Q: Which surface of the target does this nanobody cover?

A: A mostly helical patch, hydrophobic in the middle and edged with charged side chains, on a VapC family toxin from a Thermoprotei type II toxin-antitoxin system. All structures and outcomes here are computed predictions, not laboratory measurements.

Q: Here is the target: MKVIDASVLAAFIRKEPGWERLVVFVKLCTTIDLAVKEVLNTIWRDYSVRKTISIDQAVRLREILLSMIGINVLIEPEGKYISKGFEIALKTGTTVYDALYIALAAEKNLPLITLDEKQAKASEDVGVKAIIPSV

And the starting nanobody: DVQLVESGGGLVQPGGSLRLSCAASESIFISDIMAWYRQGPGEQRELVAVIFTGGIALYADSVKGRFTISRDNAKNMVYLLMSNLRPEDTAVYYCNRNGEGPWGQGTQVTVSS

Predicted starting complex, target first:
């Protein structure tokens, strides 16, 4: 069991470069419900702003994401981690949004998996092991 | 450990079709992400397709529209139907569970005129 942030889940679902190596991390993981919103917004931007995918493709990516929820990806309510996340954000200089993933990992005593080097550093600065998958 | 045995590879002309099979030694669980990977000569192993619990699949861009992954959990089988094959599809193809080892021997697919 490990914590993932939205960067990992988005990269896998959207087939960003190196997505092939992420299967081992998304097969059984936990995250906060914010991650689902972040991934869906990224898919929406791919369709609405970047225009790199069709509406049918965007709907299919949503279906893949939702099919993983409750099976591969176990969702924790972000509200449980608000106070700790705020403290972590103040200590590390990250956003509250990013710090929520670190707060979950700290509370569960689990490593945080992220593709973001700044996120990984912030995690380590508060004693939460971080892993950046090789992509 | 689940043992995965790949079969169905062979030599085929460009534009041809093959159906790969993967037999699992143990039951495939609903939560298992089943996949096909391939490795060309001197290349790193790359993911070709994954299939999730609901039968929804995700494909590498290089094979989308040409390959179809499917799973039959009752028979402990995973399949890869390959059509409109191209020389760049030449590789050893590996079935996989959850992106983890151990890896089987694979099945060789060669696309050549």
């Amino acid at each position: 069991m490990k914590v993932i942030d939205a960067s990992v889940l988005a990269a896998f679902i959207r087939k960003e470069p190196g997505w092939e190596r992420l299967v081992v991390f998304v097969k059984l993981c936990t995250t906060i419900d914010l991650a689902v919103k972040e991934v869906l917004n990224t898919i929406w931007r791919d369709y609405s702003v970047r225009k790199t995918i069709s509406i049918d493709q965007a709907v299919r990516l949503r279906e893949i994401l939702l099919s993983m929820i409750g099976i591969n990806v176990l969702i924790e309510p972000e509200g449980k981690y608000i106070s700790k996340g705020f403290e972590i954000a103040l200590k590390t200089g990250t956003t509250v949004y990013d710090a929520l993933y670190i707060a979950l990992a700290a509370e569960k005593n689990l490593p945080l998996i992220t593709l973001d080097e700044k996120q990984a550093k912030a995690s380590e600065d508060v004693g939460v092991k971080a892993i950046i998958p090789s992509v | 450990d689940v043992q995965l045995v790949e079969s169905g590879g062979g030599l085929v002309q460009p534009g041809g079709s093959l159906r790969l099979s993967c037999a699992a030694s143990e039951s495939i669980f609903i939560s298992d992400i089943m996949a096909w990977y391939r490795q060309g000569p001197g290349e790193q192993r790359e993911l070709v397709a994954v299939i999730f619990t609901g039968g929804i699949a995700l494909y590498a861009d290089s094979v989308k529209g040409r390959f179809t992954i499917s799973r039959d959990n009752a028979k402990n089988m995973v399949y890869l139907l390959m059509s409109n094959l191209r020389p760049e599809d030449t590789a050893v193809y590996y079935c996989n569970r959850n992106g983890e080892g151990p890896w089987g021997q694979g099945t060789q697919v060669t696309v050549s005129s």

How should I read the changes?

A: Each mutant is made from, and compared with, the incumbent, the best design so far. Changes are always in the binder, and their contact partners are in the target. Numbering is sequential along each chain, not by an antibody scheme.

Q: Y59 in CDR2 makes a backbone hydrogen bond to target K15. Would Y59G help or hurt the interaction?

A: Neither, really, in the prediction, so the incumbent stays. G59 keeps the bond, which needs no side chain, although binder L58 loses contact with target I64.

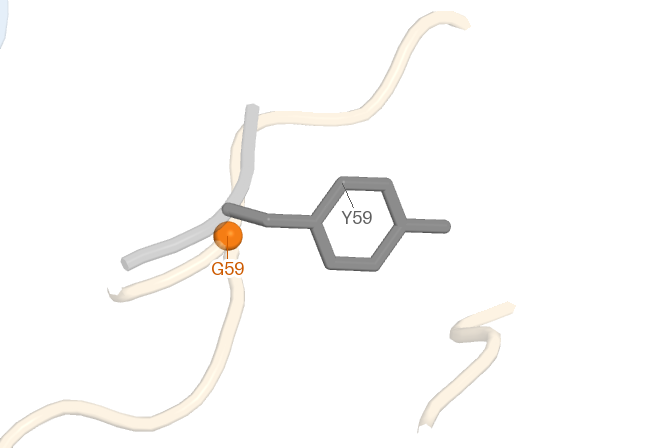
Y59G, with the old side chain gray and the new residue orange; target residues, blue in close-ups, are too distant to appear. Here and below, any dashes link polar atoms that lie close in one sampled model; the description keeps to bonds found in a majority of the models.

Q: In CDR2, F52 rests against target F12, I64 and M68, and A57's backbone bonds to R60. G99 in CDR3 grazes V23. Any binding benefit from F52Q, A57R and G99T?

A: None. They're a predicted liability. The mutant has no reliable placement, so its contacts are unknown. Polar glutamine may suit that hydrophobic patch poorly, but any of the three could be responsible.

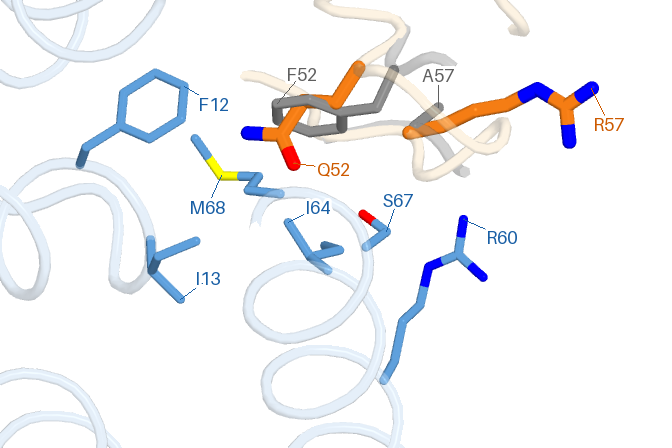
F52Q and A57R, laid onto the incumbent's pose, near target F12, R60, I64 and M68.

Q: Besides F52, CDR2 sets I56 against target E63 and I64, and L58 against F12, W19 and I64. How would you characterise the impact of F52I, I56A and L58K on the bound state?

A: It is predicted to be destabilised. No dependable arrangement emerges, plausibly because two hydrophobic side chains shrink while another becomes charged.

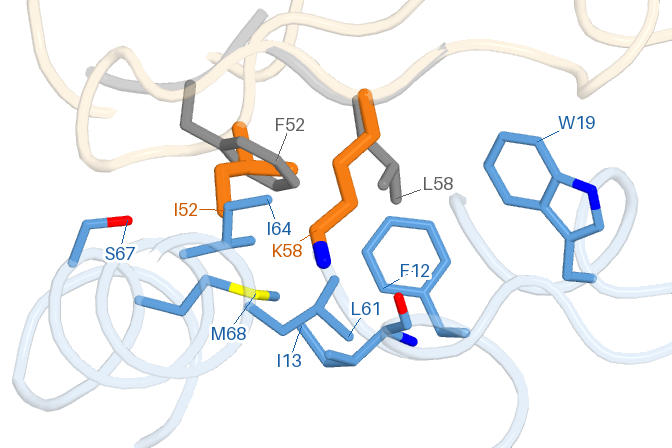
F52I and L58K, laid onto the incumbent's pose, near target F12, W19, I64 and M68.

Q: Back to Y59 and its backbone bond to target K15. Would Y59F help or hurt?

A: Predicted binding is about the same, and tyrosine stays. The bond persists, so the hydroxyl looks dispensable.

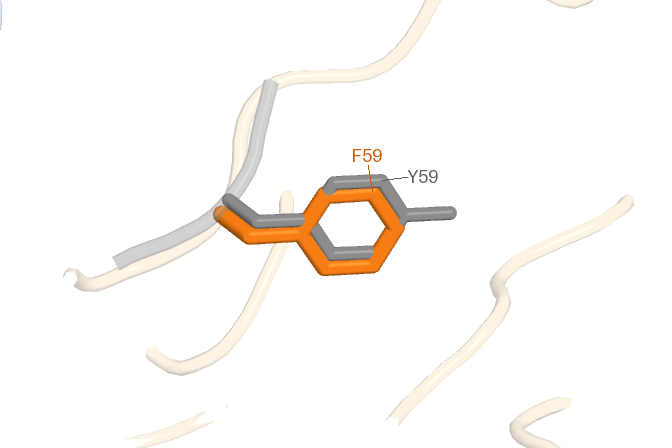
Y59F, with no target residue near enough to draw.

Q: G54 in CDR2 has no steady partner, while L58 meets target F12, W19 and I64. Any benefit from G54R with L58K?

A: None, as the pair is predicted to weaken binding. The binder's position becomes uncertain. Burying lysine among hydrophobic groups is a likely cost, though L58K is not isolated here.

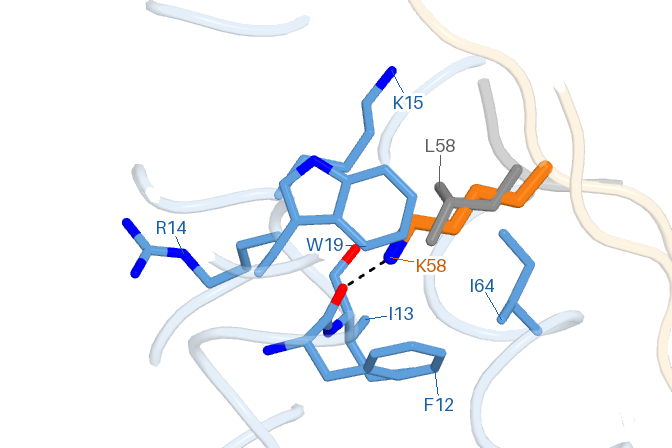
L58K beside target F12, K15, W19 and I64.

Q: S31 in CDR1 bonds through its backbone to target N72, and I56 leans on E63 and I64. E100 in CDR3 touches V24 and forms a salt bridge with K27. What do S31A, I56A and E100D do to the bound state?

A: The modelled bound state is stabilised, and this mutant becomes the incumbent. A31 keeps the backbone bond, A56 only brushes target I64 and S67, and D100 has no steady partner. These thinner contacts don't explain the gain.

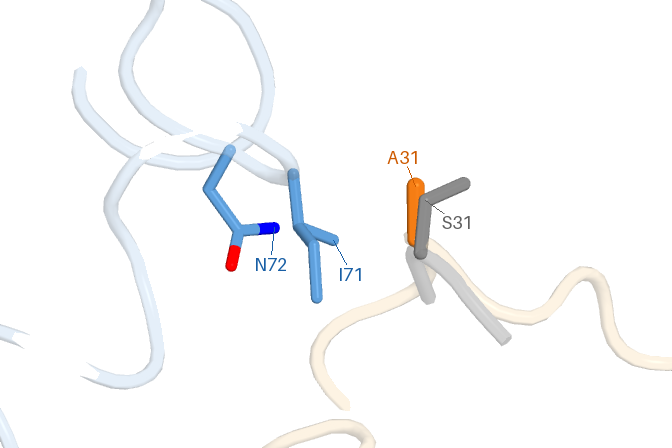
S31A beside target I71 and N72.

Q: Take F52 on its hydrophobic patch, Y59 bonded to target K15, and G99 skimming V23. Would F52Y, Y59I and G99W help or hurt?

A: Hurt, and badly, by the prediction. The mutant cannot be placed with confidence. A buried hydroxyl at 52 or tryptophan's bulk at 99 might be to blame.

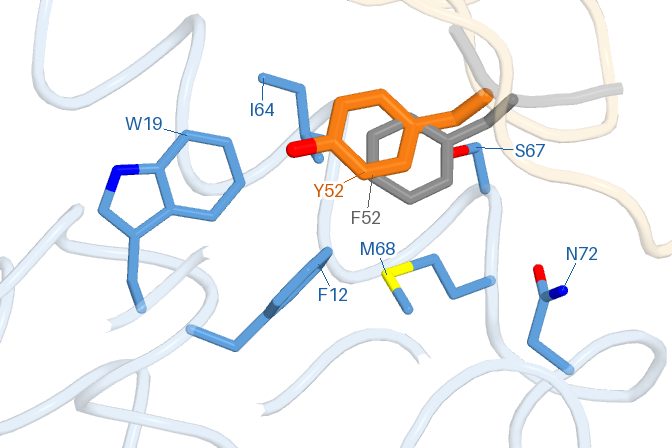
F52Y among target F12, I64, S67 and M68.

Q: V50 in CDR2 lightly touches target F12, W19 and V23, Y59 bonds to K15, and N98 in CDR3 lies against K27. Any benefit from V50F, Y59F and N98F?

A: None. They're a large predicted liability, and leave the binding geometry unresolved. Since Y59F alone is neutral in the starting design, crowding by the rings at 50 or 98 seems the likelier cause.

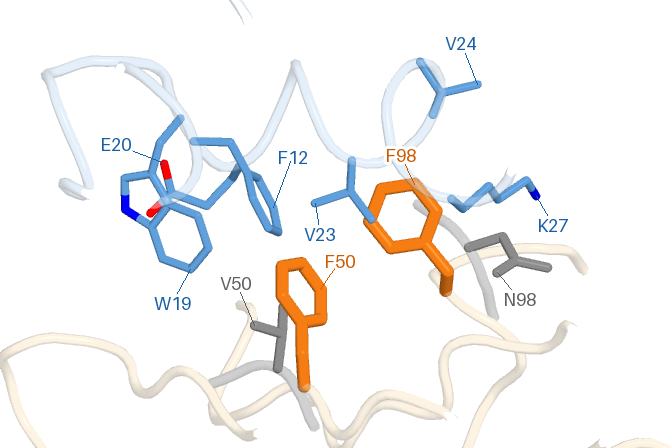
N98F and V50F near target F12, W19, V23 and K27.

Q: In this incumbent, A57 only just reaches target R60 and I64. How would you characterise the impact of A57F?

A: The bound state is predicted to be destabilised, so alanine stays. The ring does settle against target R60, and the contacts leave the loss unexplained.

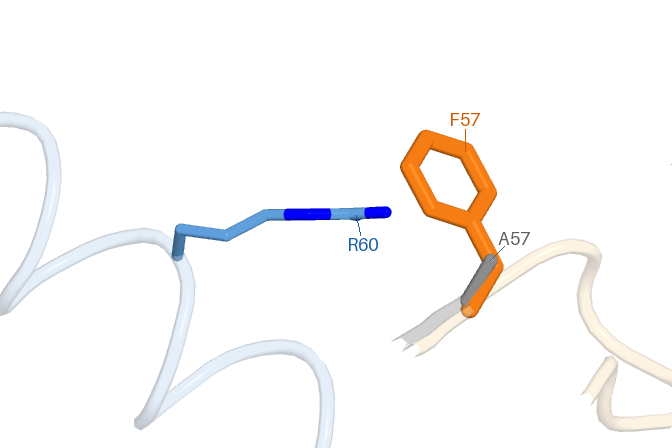
A57F beside target R60.

Q: A31 has its backbone bond to target N72, and A56 brushes I64 and S67. Would A31S with A56L help or hurt?

A: Help, by a large predicted margin, giving a new incumbent. The restored S31 holds the same bond, while L56 fits against target E63 and I64. Leucine plausibly covers nonpolar surface that alanine leaves open, though the two changes aren't separated.

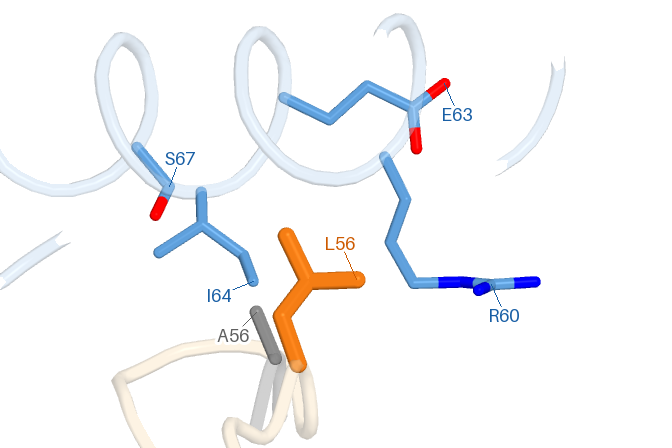
A56L near target R60, E63, I64 and S67.

Q: T53 in CDR2 sits against target I71. Any binding benefit from T53G?

A: Yes, a predicted benefit, and the change is carried forward. G53 has no steady target contact, so new packing isn't the explanation. Glycine may let the loop seat neighbouring F52 and L56 more comfortably.

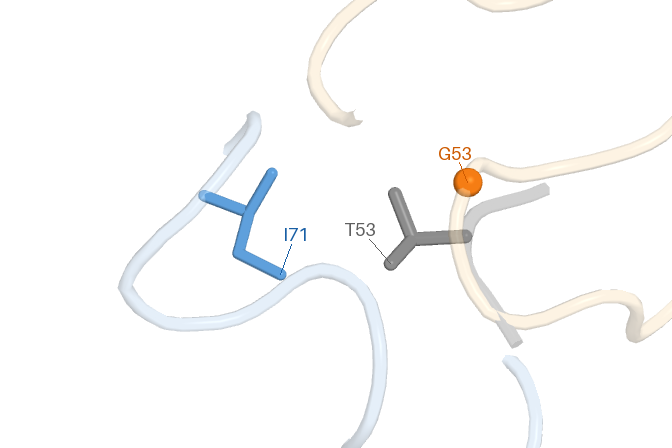
T53G beside target I71.

Q: G99 now grazes target V23 and V24. How does G99L affect the bound state?

A: It is strongly destabilised in the prediction. Leucine reaches target W19, E20 and V23, and binder I30 closes on I71. But binder I33 loses V26 and N72, and framework Y37 loses a hydrogen bond that it makes in the incumbent to target E20's backbone. The added bulk probably shifts the binder.

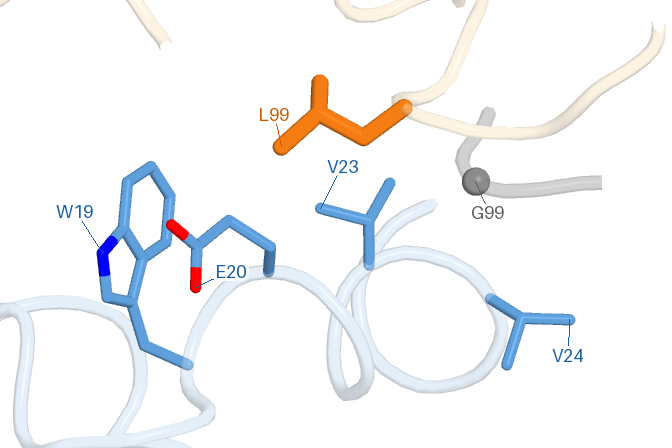
G99L among target W19, E20, V23 and V24.

Q: I30 in CDR1 skims target I71, and L58 nestles against F12, W19 and I64. Would I30H with L58V help or hurt?

A: They greatly hurt predicted binding. H30 presses on target I71, but V58 meets K15 and W19, giving up F12 and I64, and binder Y37 leaves E20. Valine may be too short to span the hydrophobic patch, though histidine could contribute.

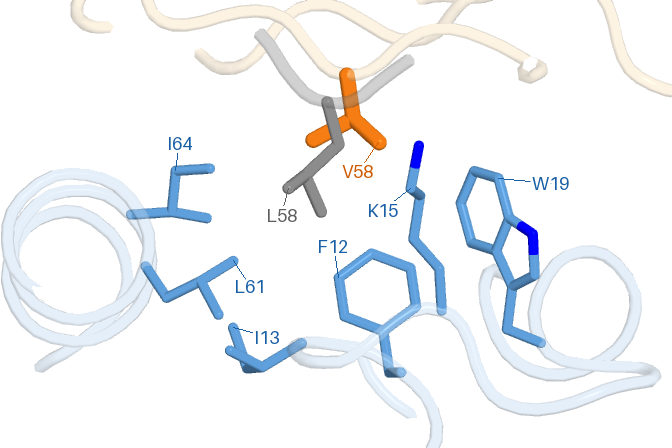
L58V near target F12, K15, W19 and I64.

Q: Return to G99, lightly touching target V23 and V24. Any benefit from G99N?

A: None. It's a severe predicted liability. Asparagine bonds to target E20's backbone and touches V23, while binder Y37 loses E20 and binder I33 loses N72. With both polar and hydrophobic replacements faring poorly, the issue is probably space or glycine's backbone freedom.

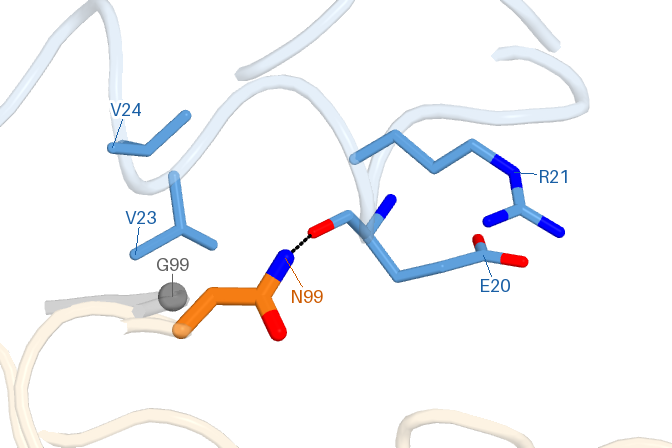
G99N near target E20, R21, V23 and V24.

Q: S31 bonds to target N72, its CDR1 neighbour D32 has no steady partner, and F52 covers F12, I64 and M68. How would you characterise the impact of S31H, D32S and F52T?

A: The computed bound state is greatly destabilised. H31 touches target I71 and bonds to its backbone, S32 grazes K27, and T52 bonds to S67 and keeps M68, but not F12 or I64. Binder G54 gains a backbone bond with S67, which binder L56 also reaches. Binder I33 trades N72 for F12, and binder Y37 loses E20. The new hydrogen bonds may not repay the lost aromatic packing.

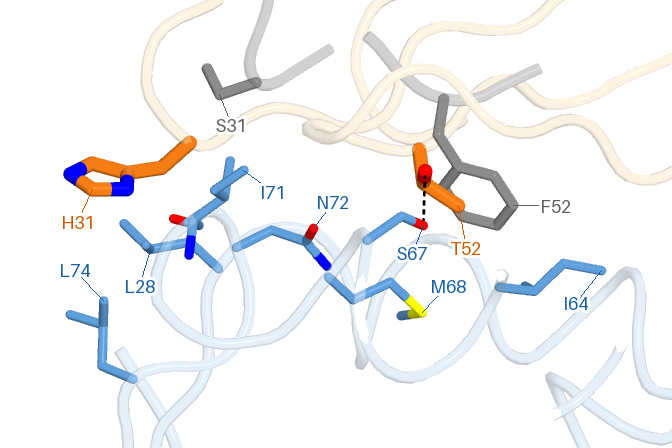
F52T and S31H near target I64, S67, M68, I71 and N72.

Q: I30 skims target I71, L56 meets E63 and I64, and L58 meets F12, W19 and I64. Would I30D, L56F and L58R help or hurt?

A: Hurt, with a large predicted loss. D30 still skims I71, and F56 adds S67. R58 bonds to the backbones of target F12 and I13 and lies along K15, W19 and I64, while binder Y37 parts from E20. Charge at 58 is again a suspect, but again has company.

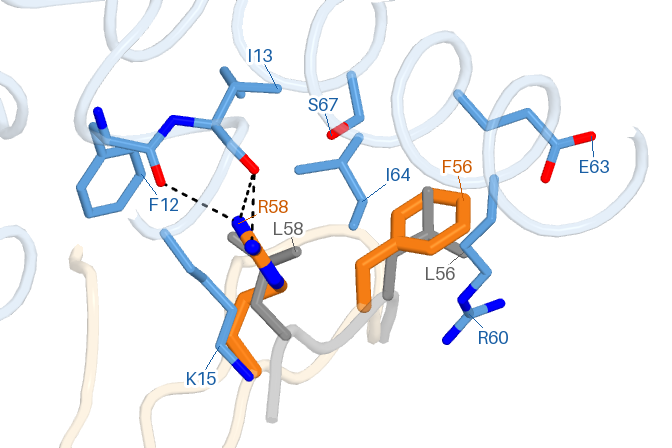
L58R and L56F near target F12, I13, K15, E63, I64 and S67.

Q: N98 lies against target K27 and now shares a backbone-to-backbone hydrogen bond with V24. Any benefit from N98Q?

A: None. It's a major predicted liability. Glutamine keeps K27 but loses the V24 bond, while binder I33 loses V26 and binder Y37 loses E20. One extra methylene seems enough to disturb the fit.

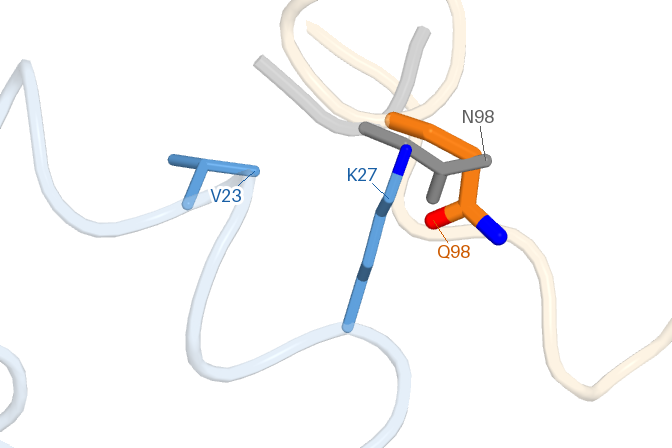
N98Q beside target V23 and K27.

Q: Which design is best overall?

A: The one carrying T53G, I56L and E100D, which is predicted to bind far better than the start, with a confidently modelled interface. Its sequence is: DVQLVESGGGLVQPGGSLRLSCAASESIFISDIMAWYRQGPGEQRELVAVIFGGGLALYADSVKGRFTISRDNAKNMVYLLMSNLRPEDTAVYYCNRNGDGPWGQGTQVTVSS

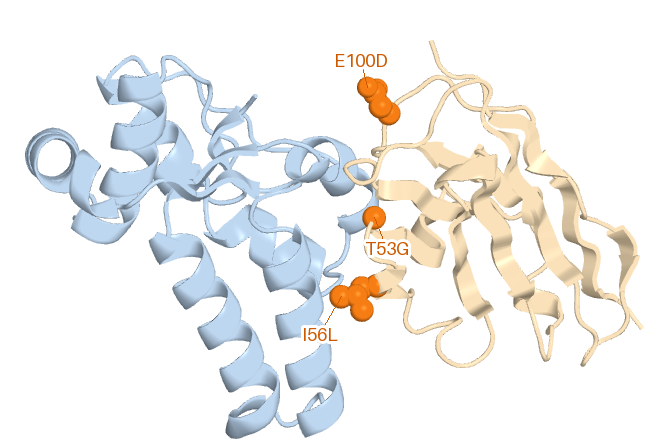
The final complex, target pale blue and binder pale orange, with side chains that differ from the start as orange spheres.

Q: So what does this target want from a binder?

A: The predictions favor hydrophobic CDR2 side chains over target F12, W19, I64 and M68: phenylalanine at 52 and leucines at 56 and 58, although the evidence comes from combined changes. Binder I33 covers target V23, V26, K27 and N72, framework L47 meets W19 and E20, and framework Y37 bonds to E20's backbone. Around them sit backbone bonds from binder positions 31, 59 and 98, and a salt bridge from binder D61 to target K15. The side chain at 59 appears to matter little, and the salt bridge from 100 looks dispensable.

They also favor compact residues nearby: glycine at 53 and 99, alanine at 57 and asparagine at 98. They disfavor enlarging 57, 98 or 99, and mutants that replace F52 or put a shorter or charged residue at 58. A new local contact is not expected to help if it costs the fit of binder Y37 against target E20.